# Interface review of a minibinder for an anti-sigma factor antagonist

The target was an anti-sigma factor antagonist from Actinomycetes.

Target sequence: MSPLQITVRNAASGPVLGIIGELDHTTAPQLRDLLATLTLQPGQRLVLDLGRMQFCDSSGITALIVARNHALAAQADITLAAVPAHTLRVLHIVGLDQVFRLNPDSQAATQP

Starting binder sequence: DDDDEIEELLKFLIEFLQDMKENGVSPEDIKIIVVRALRKFILSRGDDDSDEFVDKLWNFLDEFLR

Co-folded model of the target and the binder:
């Protein structure tokens, strides 16, 4: 069974997805499927709150890229909030820390 | 030492490239990410970065991902 839970809430800026547990090859499809059901409006911000994400491998990083592409296709923005140290290290190694908007505070990430 | 670090990066990048391809990330995005990661790694180690190496890698990825 998948050890991933994704919570959804709406902030003033747009939807906030809480990623809880392990984001890997087995669970990444859950995030992709959820993204396909989201309606993003131009000018909104998709926030991925990663503060309770316990594991993220290359498939997980790919799922974050897919989320970014989904937001950009909708003319929306994306922010990764509260990225755990283990994932931040990987993002830095592959230079994606310059590609993603990062916010250490999930509450602050929802502010305009 | 240098070989070990490069091997680990390449292993990760191969898995990452495959994952991105399987999940519909555009070939252009894949090339940018992989080339950027390798260029960043080479520069961070103080090795001379060859624009010729980067160009050859870009062209290889372009053919591989076509």
């Amino acid at each position: 069974m998948s050890p991933l839970q994704i919570t959804v809430r709406n902030a003033a800026s747009g939807p906030v997805l809480g990623i809880i547990g392990e984001l890997d090859h087995t669970t990444a499809p859950q995030l992709r499927d959820l993204l396909a059901t989201l309606t993003l409006q131009p000018g909104q911000r998709l926030v991925l709150d990663l503060g309770r994400m316990q594991f993220c491998d290359s498939s997980g990083i790919t799922a974050l890229i897919v989320a970014r592409n989904h937001a950009l296709a909708a003319q929306a923005d994306i922010t990764l909030a509260a990225v755990p140290a283990h994932t931040l290290r990987v993002l830095h190694i592959v230079g994606l820390d310059q590609v993603f908007r990062l916010n250490p505070d999930s509450q602050a990430a929802t502010q305009p | 030492d240098d070989d070990d670090e490069i091997e680990e990066l390449l292993k990760f990048l191969i898995e990452f490239l495959q994952d991105m391809k399987e999940n519909g990330v555009s070939p252009e995005d894949i090339k940018i990410i992989v080339v950027r990661a390798l260029r960043k790694f080479i520069l961070s180690r103080g090795d001379d970065d060859s624009d010729e190496f980067v160009d050859k890698l870009w062209n290889f990825l372009d053919e591989f991902l076509r």

All structures and binding outcomes here were computed predictions, not measurements.

## Helix 1 and the surface around target T62 and I65

Step 1 made the binder swap M20Y. Benchmarked against the starting sequence, it ranked far lower for predicted binding. M20 had rested against target T62 and I65, whereas the variant could not be placed reliably. A rigid ring may not have fitted where flexible methionine did.

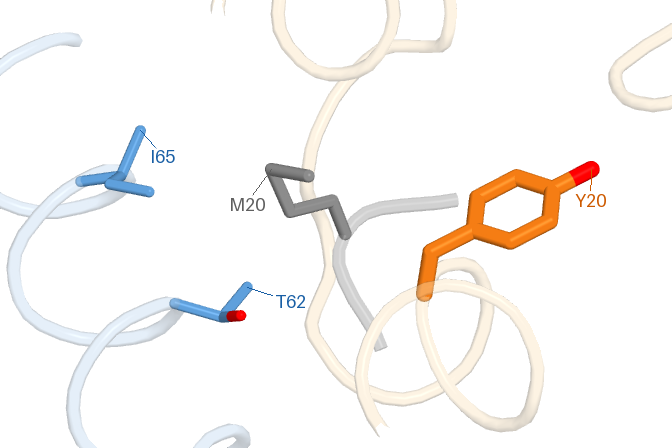
M20Y beside target T62 and I65, with the old side chain gray, the new one orange and target residues blue. Each close-up shows one of several predicted models, with close polar atoms joined by dashes; some don't hold up in repeat predictions, and the text doesn't count them.

When step 2 introduced F16T, binding was predicted to weaken. F16 had spanned target S58, I61, T62, I65, V94 and L96. No dependable pose emerged with threonine, which was probably too small and polar for this largely hydrophobic patch.

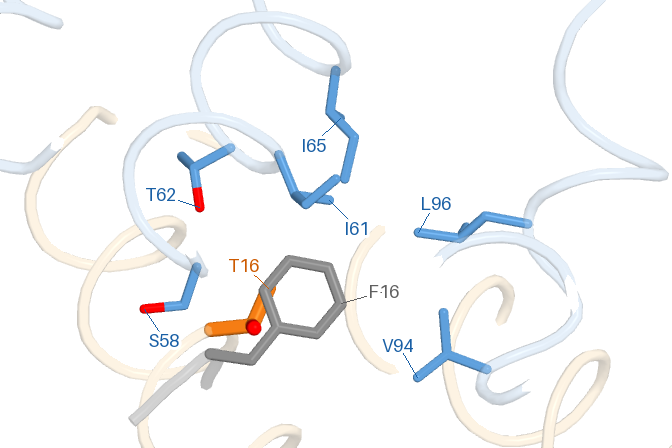
F16T with target S58, I61, T62, I65, V94 and L96.

Step 3 checked F16Y in silico; it looked like a large downgrade. Adding only a hydroxyl left the binding mode uncertain, suggesting that the patch around target I61 tolerated extra length or buried polarity poorly.

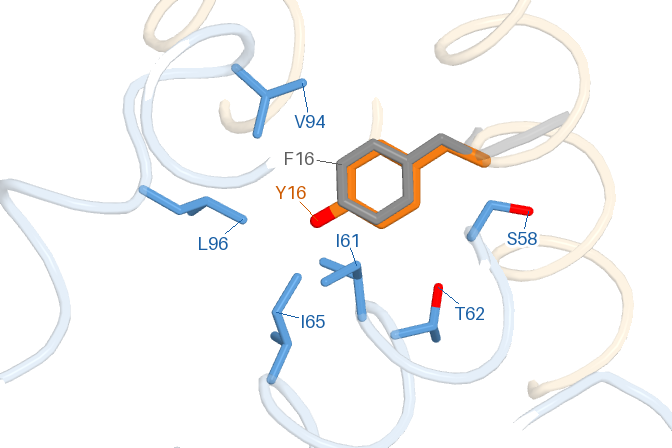
F16Y amid target I61, I65, V94 and L96.

In step 4, M20G ranked about level with the parent sequence, still the starting design, for predicted binding and was not kept. Glycine only grazed target T62, and binder F12 and F16 lost some packing. However, binder E5 and E8 reached target I93, and binder L9 met target V94, perhaps compensating.

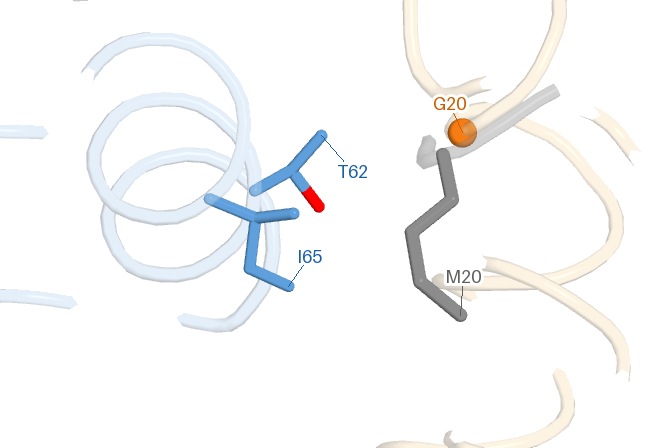
M20G next to target T62 and I65.

With F16S+D19S+R36E in step 5, binding was expected to weaken sharply. The swaps removed the F16 ring and the D19 carboxylate that had hydrogen-bonded to target S58 and S59, and reversed a charge near target G95 and V99. The complex was too uncertain to show which mattered.

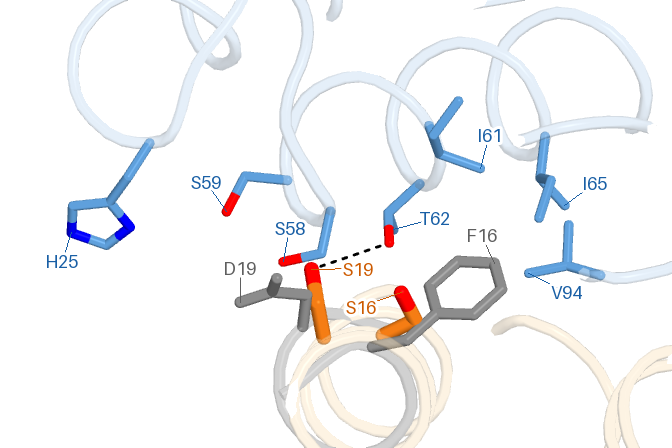
F16S+D19S with target S58, S59, I61 and T62.

Step 6 tested F12Y+F16Y computationally, and it looked like a major downgrade. Binder F12 had lain against target S58, V90 and V94, but the variant found no convincing pose. F16Y alone had been similarly damaging, so this said little about F12Y.

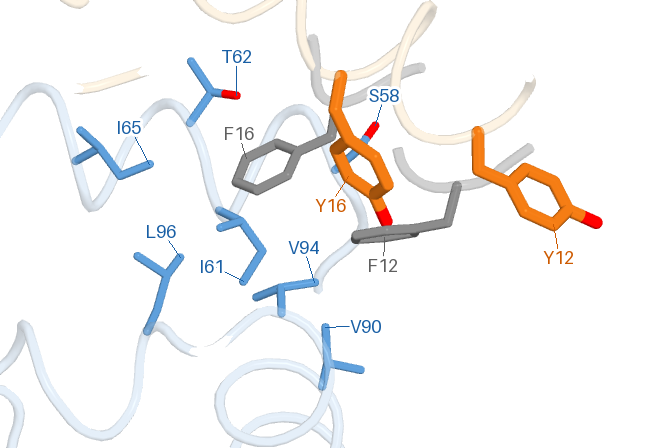
F12Y+F16Y with target S58, I61, V90 and V94.

Against the parent sequence, step 7's F16Q+N23Q+R36I ranked far lower for predicted binding. Its placement was unreliable, leaving the fate of binder N23's hydrogen bond to target R32 unknown. Another polar residue at position 16 was a plausible cause, though not an isolated one.

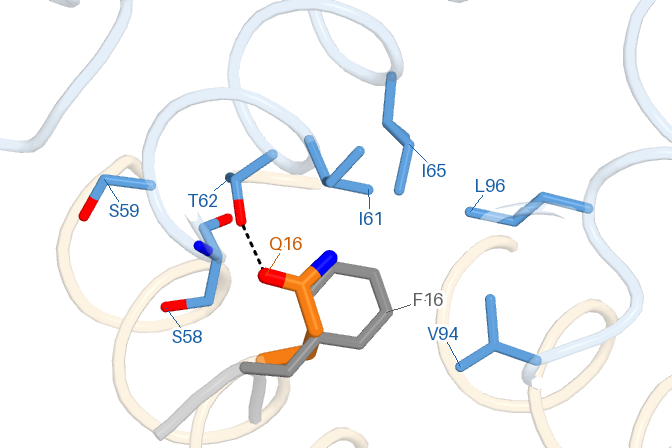
F16Q among target S58, I61, T62, I65 and L96.

When step 8 introduced F16L, binding was predicted to improve, and the variant became the parent sequence. Leucine retained packing only with target S58 and I61, so the contacts did not explain the gain. It may have fitted more easily than phenylalanine while remaining hydrophobic.

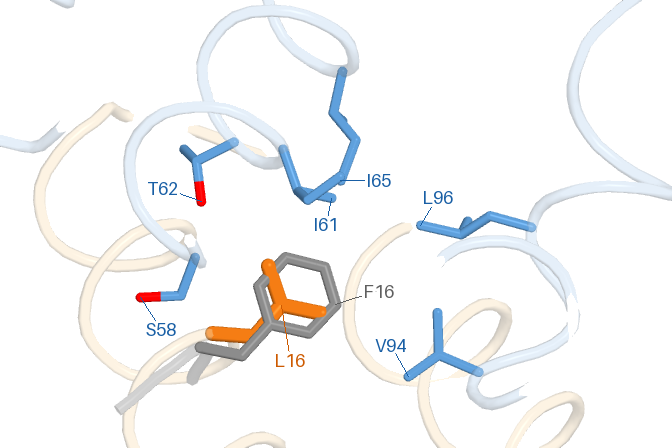
F16L with target S58, I61, T62, I65, V94 and L96.

## Both helices, from target R32 and N69 to V94

Checked in silico, step 9's F12Y+N23A+D29Q looked like an upgrade and was carried forward. Y12 kept the ring's contacts with target S58, V90 and V94. A23 gave up the hydrogen bond to target R32, and binder V25 lost target I65. On helix 2, Q29 hydrogen-bonded to target N69, which the shorter aspartate had scarcely reached. That bond may have helped, but the swaps were not separated.

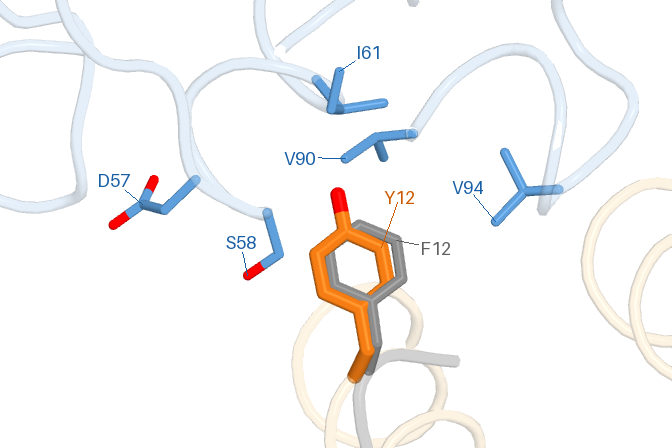
F12Y beside target S58, V90 and V94.

Benchmarked against this new parent sequence, E15D+A23V in step 10 ranked about equally for predicted binding and was set aside. Binder position 15 still only brushed target S58, while V23 added packing against target R32 without evident benefit.

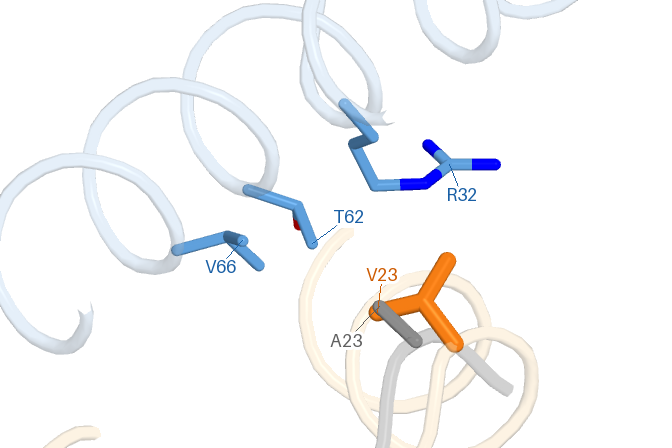
A23V with target R32, T62 and V66.

With L16A+I33Y in step 11, binding was expected to weaken. Y33 kept target L96 and added I65 and V99, but A16 lost the packing against target S58 and I61. Elsewhere, binder M20 lost target I65, binder E8 formed a salt bridge with target R89, and binder L9 met target I93 and V94. These additions possibly could not replace the leucine.

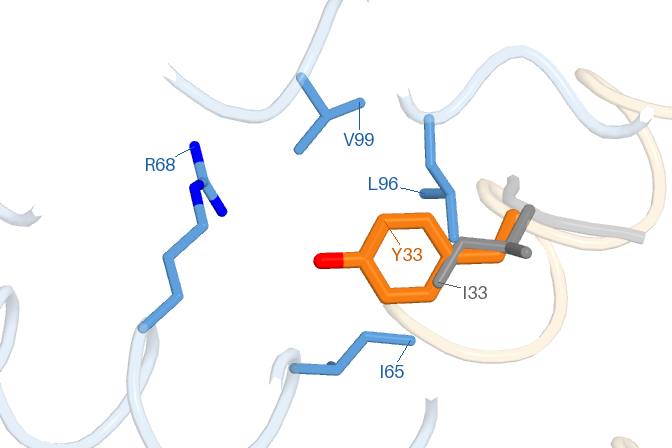
I33Y among target I65, R68, L96 and V99.

Step 12 modelled E15K+L16P+K40M, which looked like a steep downgrade. No trustworthy pose remained. Proline probably disrupted helix 1, and methionine could not reproduce K40's hydrogen bond to the backbone of target H92, although each swap's share was unknown.

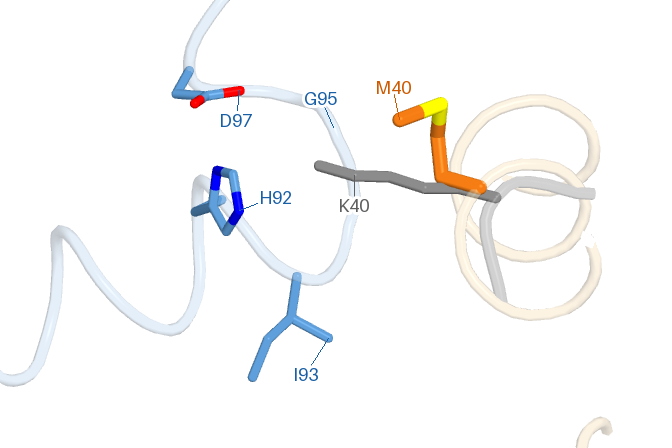
K40M laid onto the earlier design's pose, with target H92, I93, G95 and D97.

In step 13, L13K ranked far below the parent sequence for predicted binding. L13 had only skimmed target V94, so direct contacts did not explain why the variant lacked a reliable pose. Lysine may have disturbed the binder's own core or brought charge too near a hydrophobic surface.

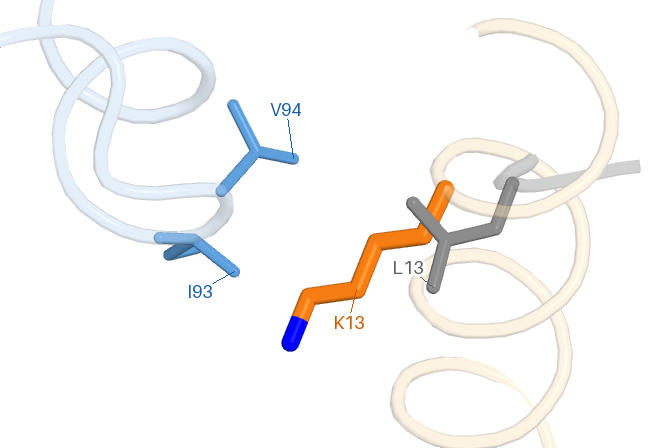
L13K near target I93 and V94.

When step 14 introduced D19S+Q29N+A37V, binding was predicted to weaken greatly. S19 traded hydrogen bonds with target S58 and S59 for one with T62, and the shorter N29 lost the bond to target N69. V37 still met target V94, but its branched side chain may have crowded a site that suited alanine.

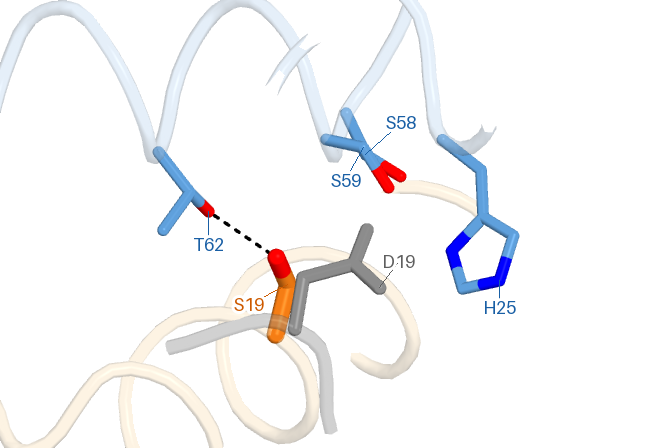
D19S with target H25, S58, S59 and T62.

## The contacts near target V90, N69 and S59

Step 15 checked Y12Q+R36I in silico; it looked like a downgrade. Q12 held target V90 but lost S58 and V94, and binder D19 stopped packing against target T62. I36 settled against target G95. Losing the broad aromatic face was a likely cost, though R36I could have contributed.

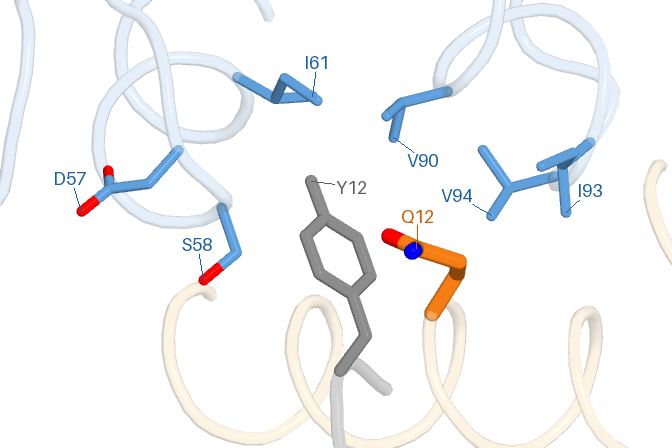
Y12Q beside target S58, V90 and V94.

Compared with the parent sequence, step 16's Q29L ranked lower for predicted binding. Leucine could not hydrogen-bond to target N69 and made only glancing contact with it, I65 and R68. This lone swap supported the inference that glutamine's polar tip was useful.

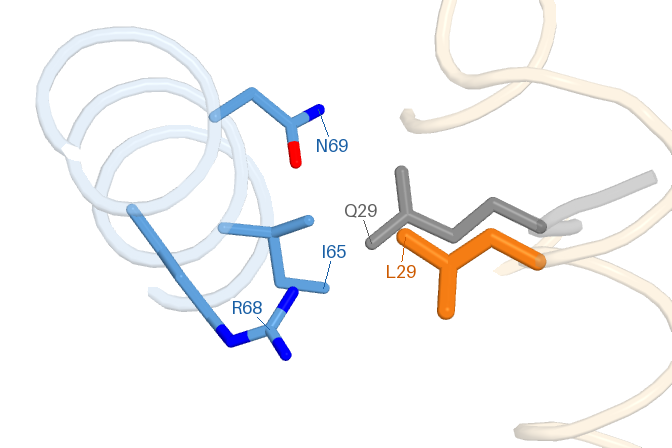
Q29L with target I65, R68 and N69.

With D19S+I42A in step 17, binding was predicted to improve, and both swaps were kept. S19 again hydrogen-bonded to target T62 in place of S58 and S59. Binder position 42 had no stable target contact before or after, so the source of the gain was unclear. The result did suggest that step 14 had suffered from Q29N, A37V or both.

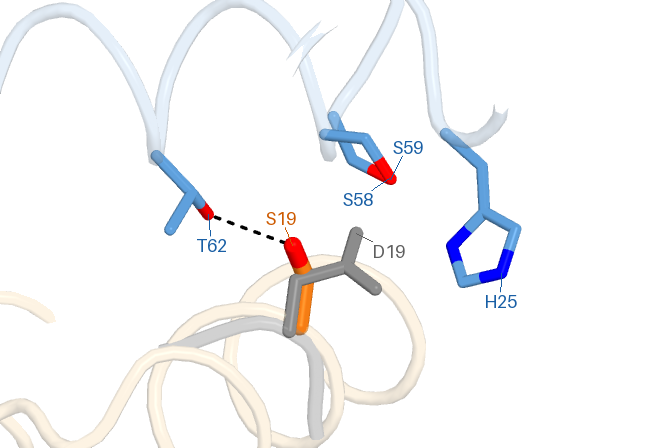
D19S alongside target H25, S58, S59 and T62.

## The whole interface

The best design came from step 17 and carried F12Y+F16L+D19S+N23A+D29Q+I42A. It ranked far above the start for predicted binding, with a confidently modelled interface.

Final binder sequence: DDDDEIEELLKYLIELLQSMKEAGVSPEQIKIIVVRALRKFALSRGDDDSDEFVDKLWNFLDEFLR

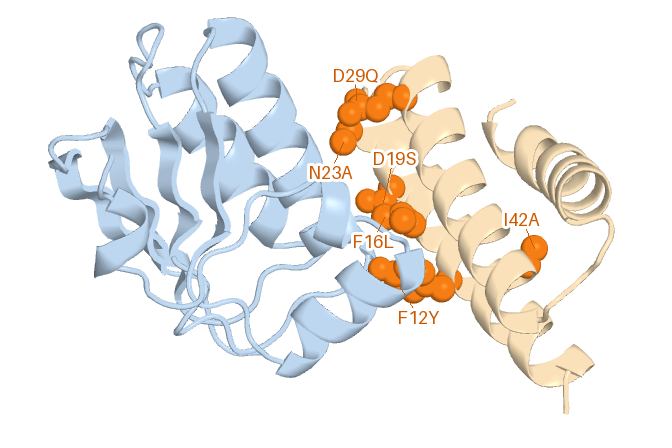
The final complex, with the target pale blue, the binder pale orange and side chains changed from the start as orange spheres.

On helix 1, the predictions favored an aromatic ring at binder position 12 against target V90 and V94, and leucine at 16 against target S58 and I61. Serine or aspartate at 19 supplied hydrogen bonding. Binder M20 covered target T62 and I65, although glycine was tolerated there.

On helix 2, they favored glutamine at 29, long and polar enough to bond with target N69. The best design also retained hydrophobic I33 against target I65 and L96, small A37 against target V94, R36 along target G95 and V99, and positively charged K40 bonding to the target's H92 backbone and D97. None of those retained residues was varied alone.

The predictions disfavored tyrosine at binder positions 16 and 20, threonine at 16, lysine at 13 and leucine at 29. Every combination that put a polar residue, alanine or proline at 16 also ranked lower.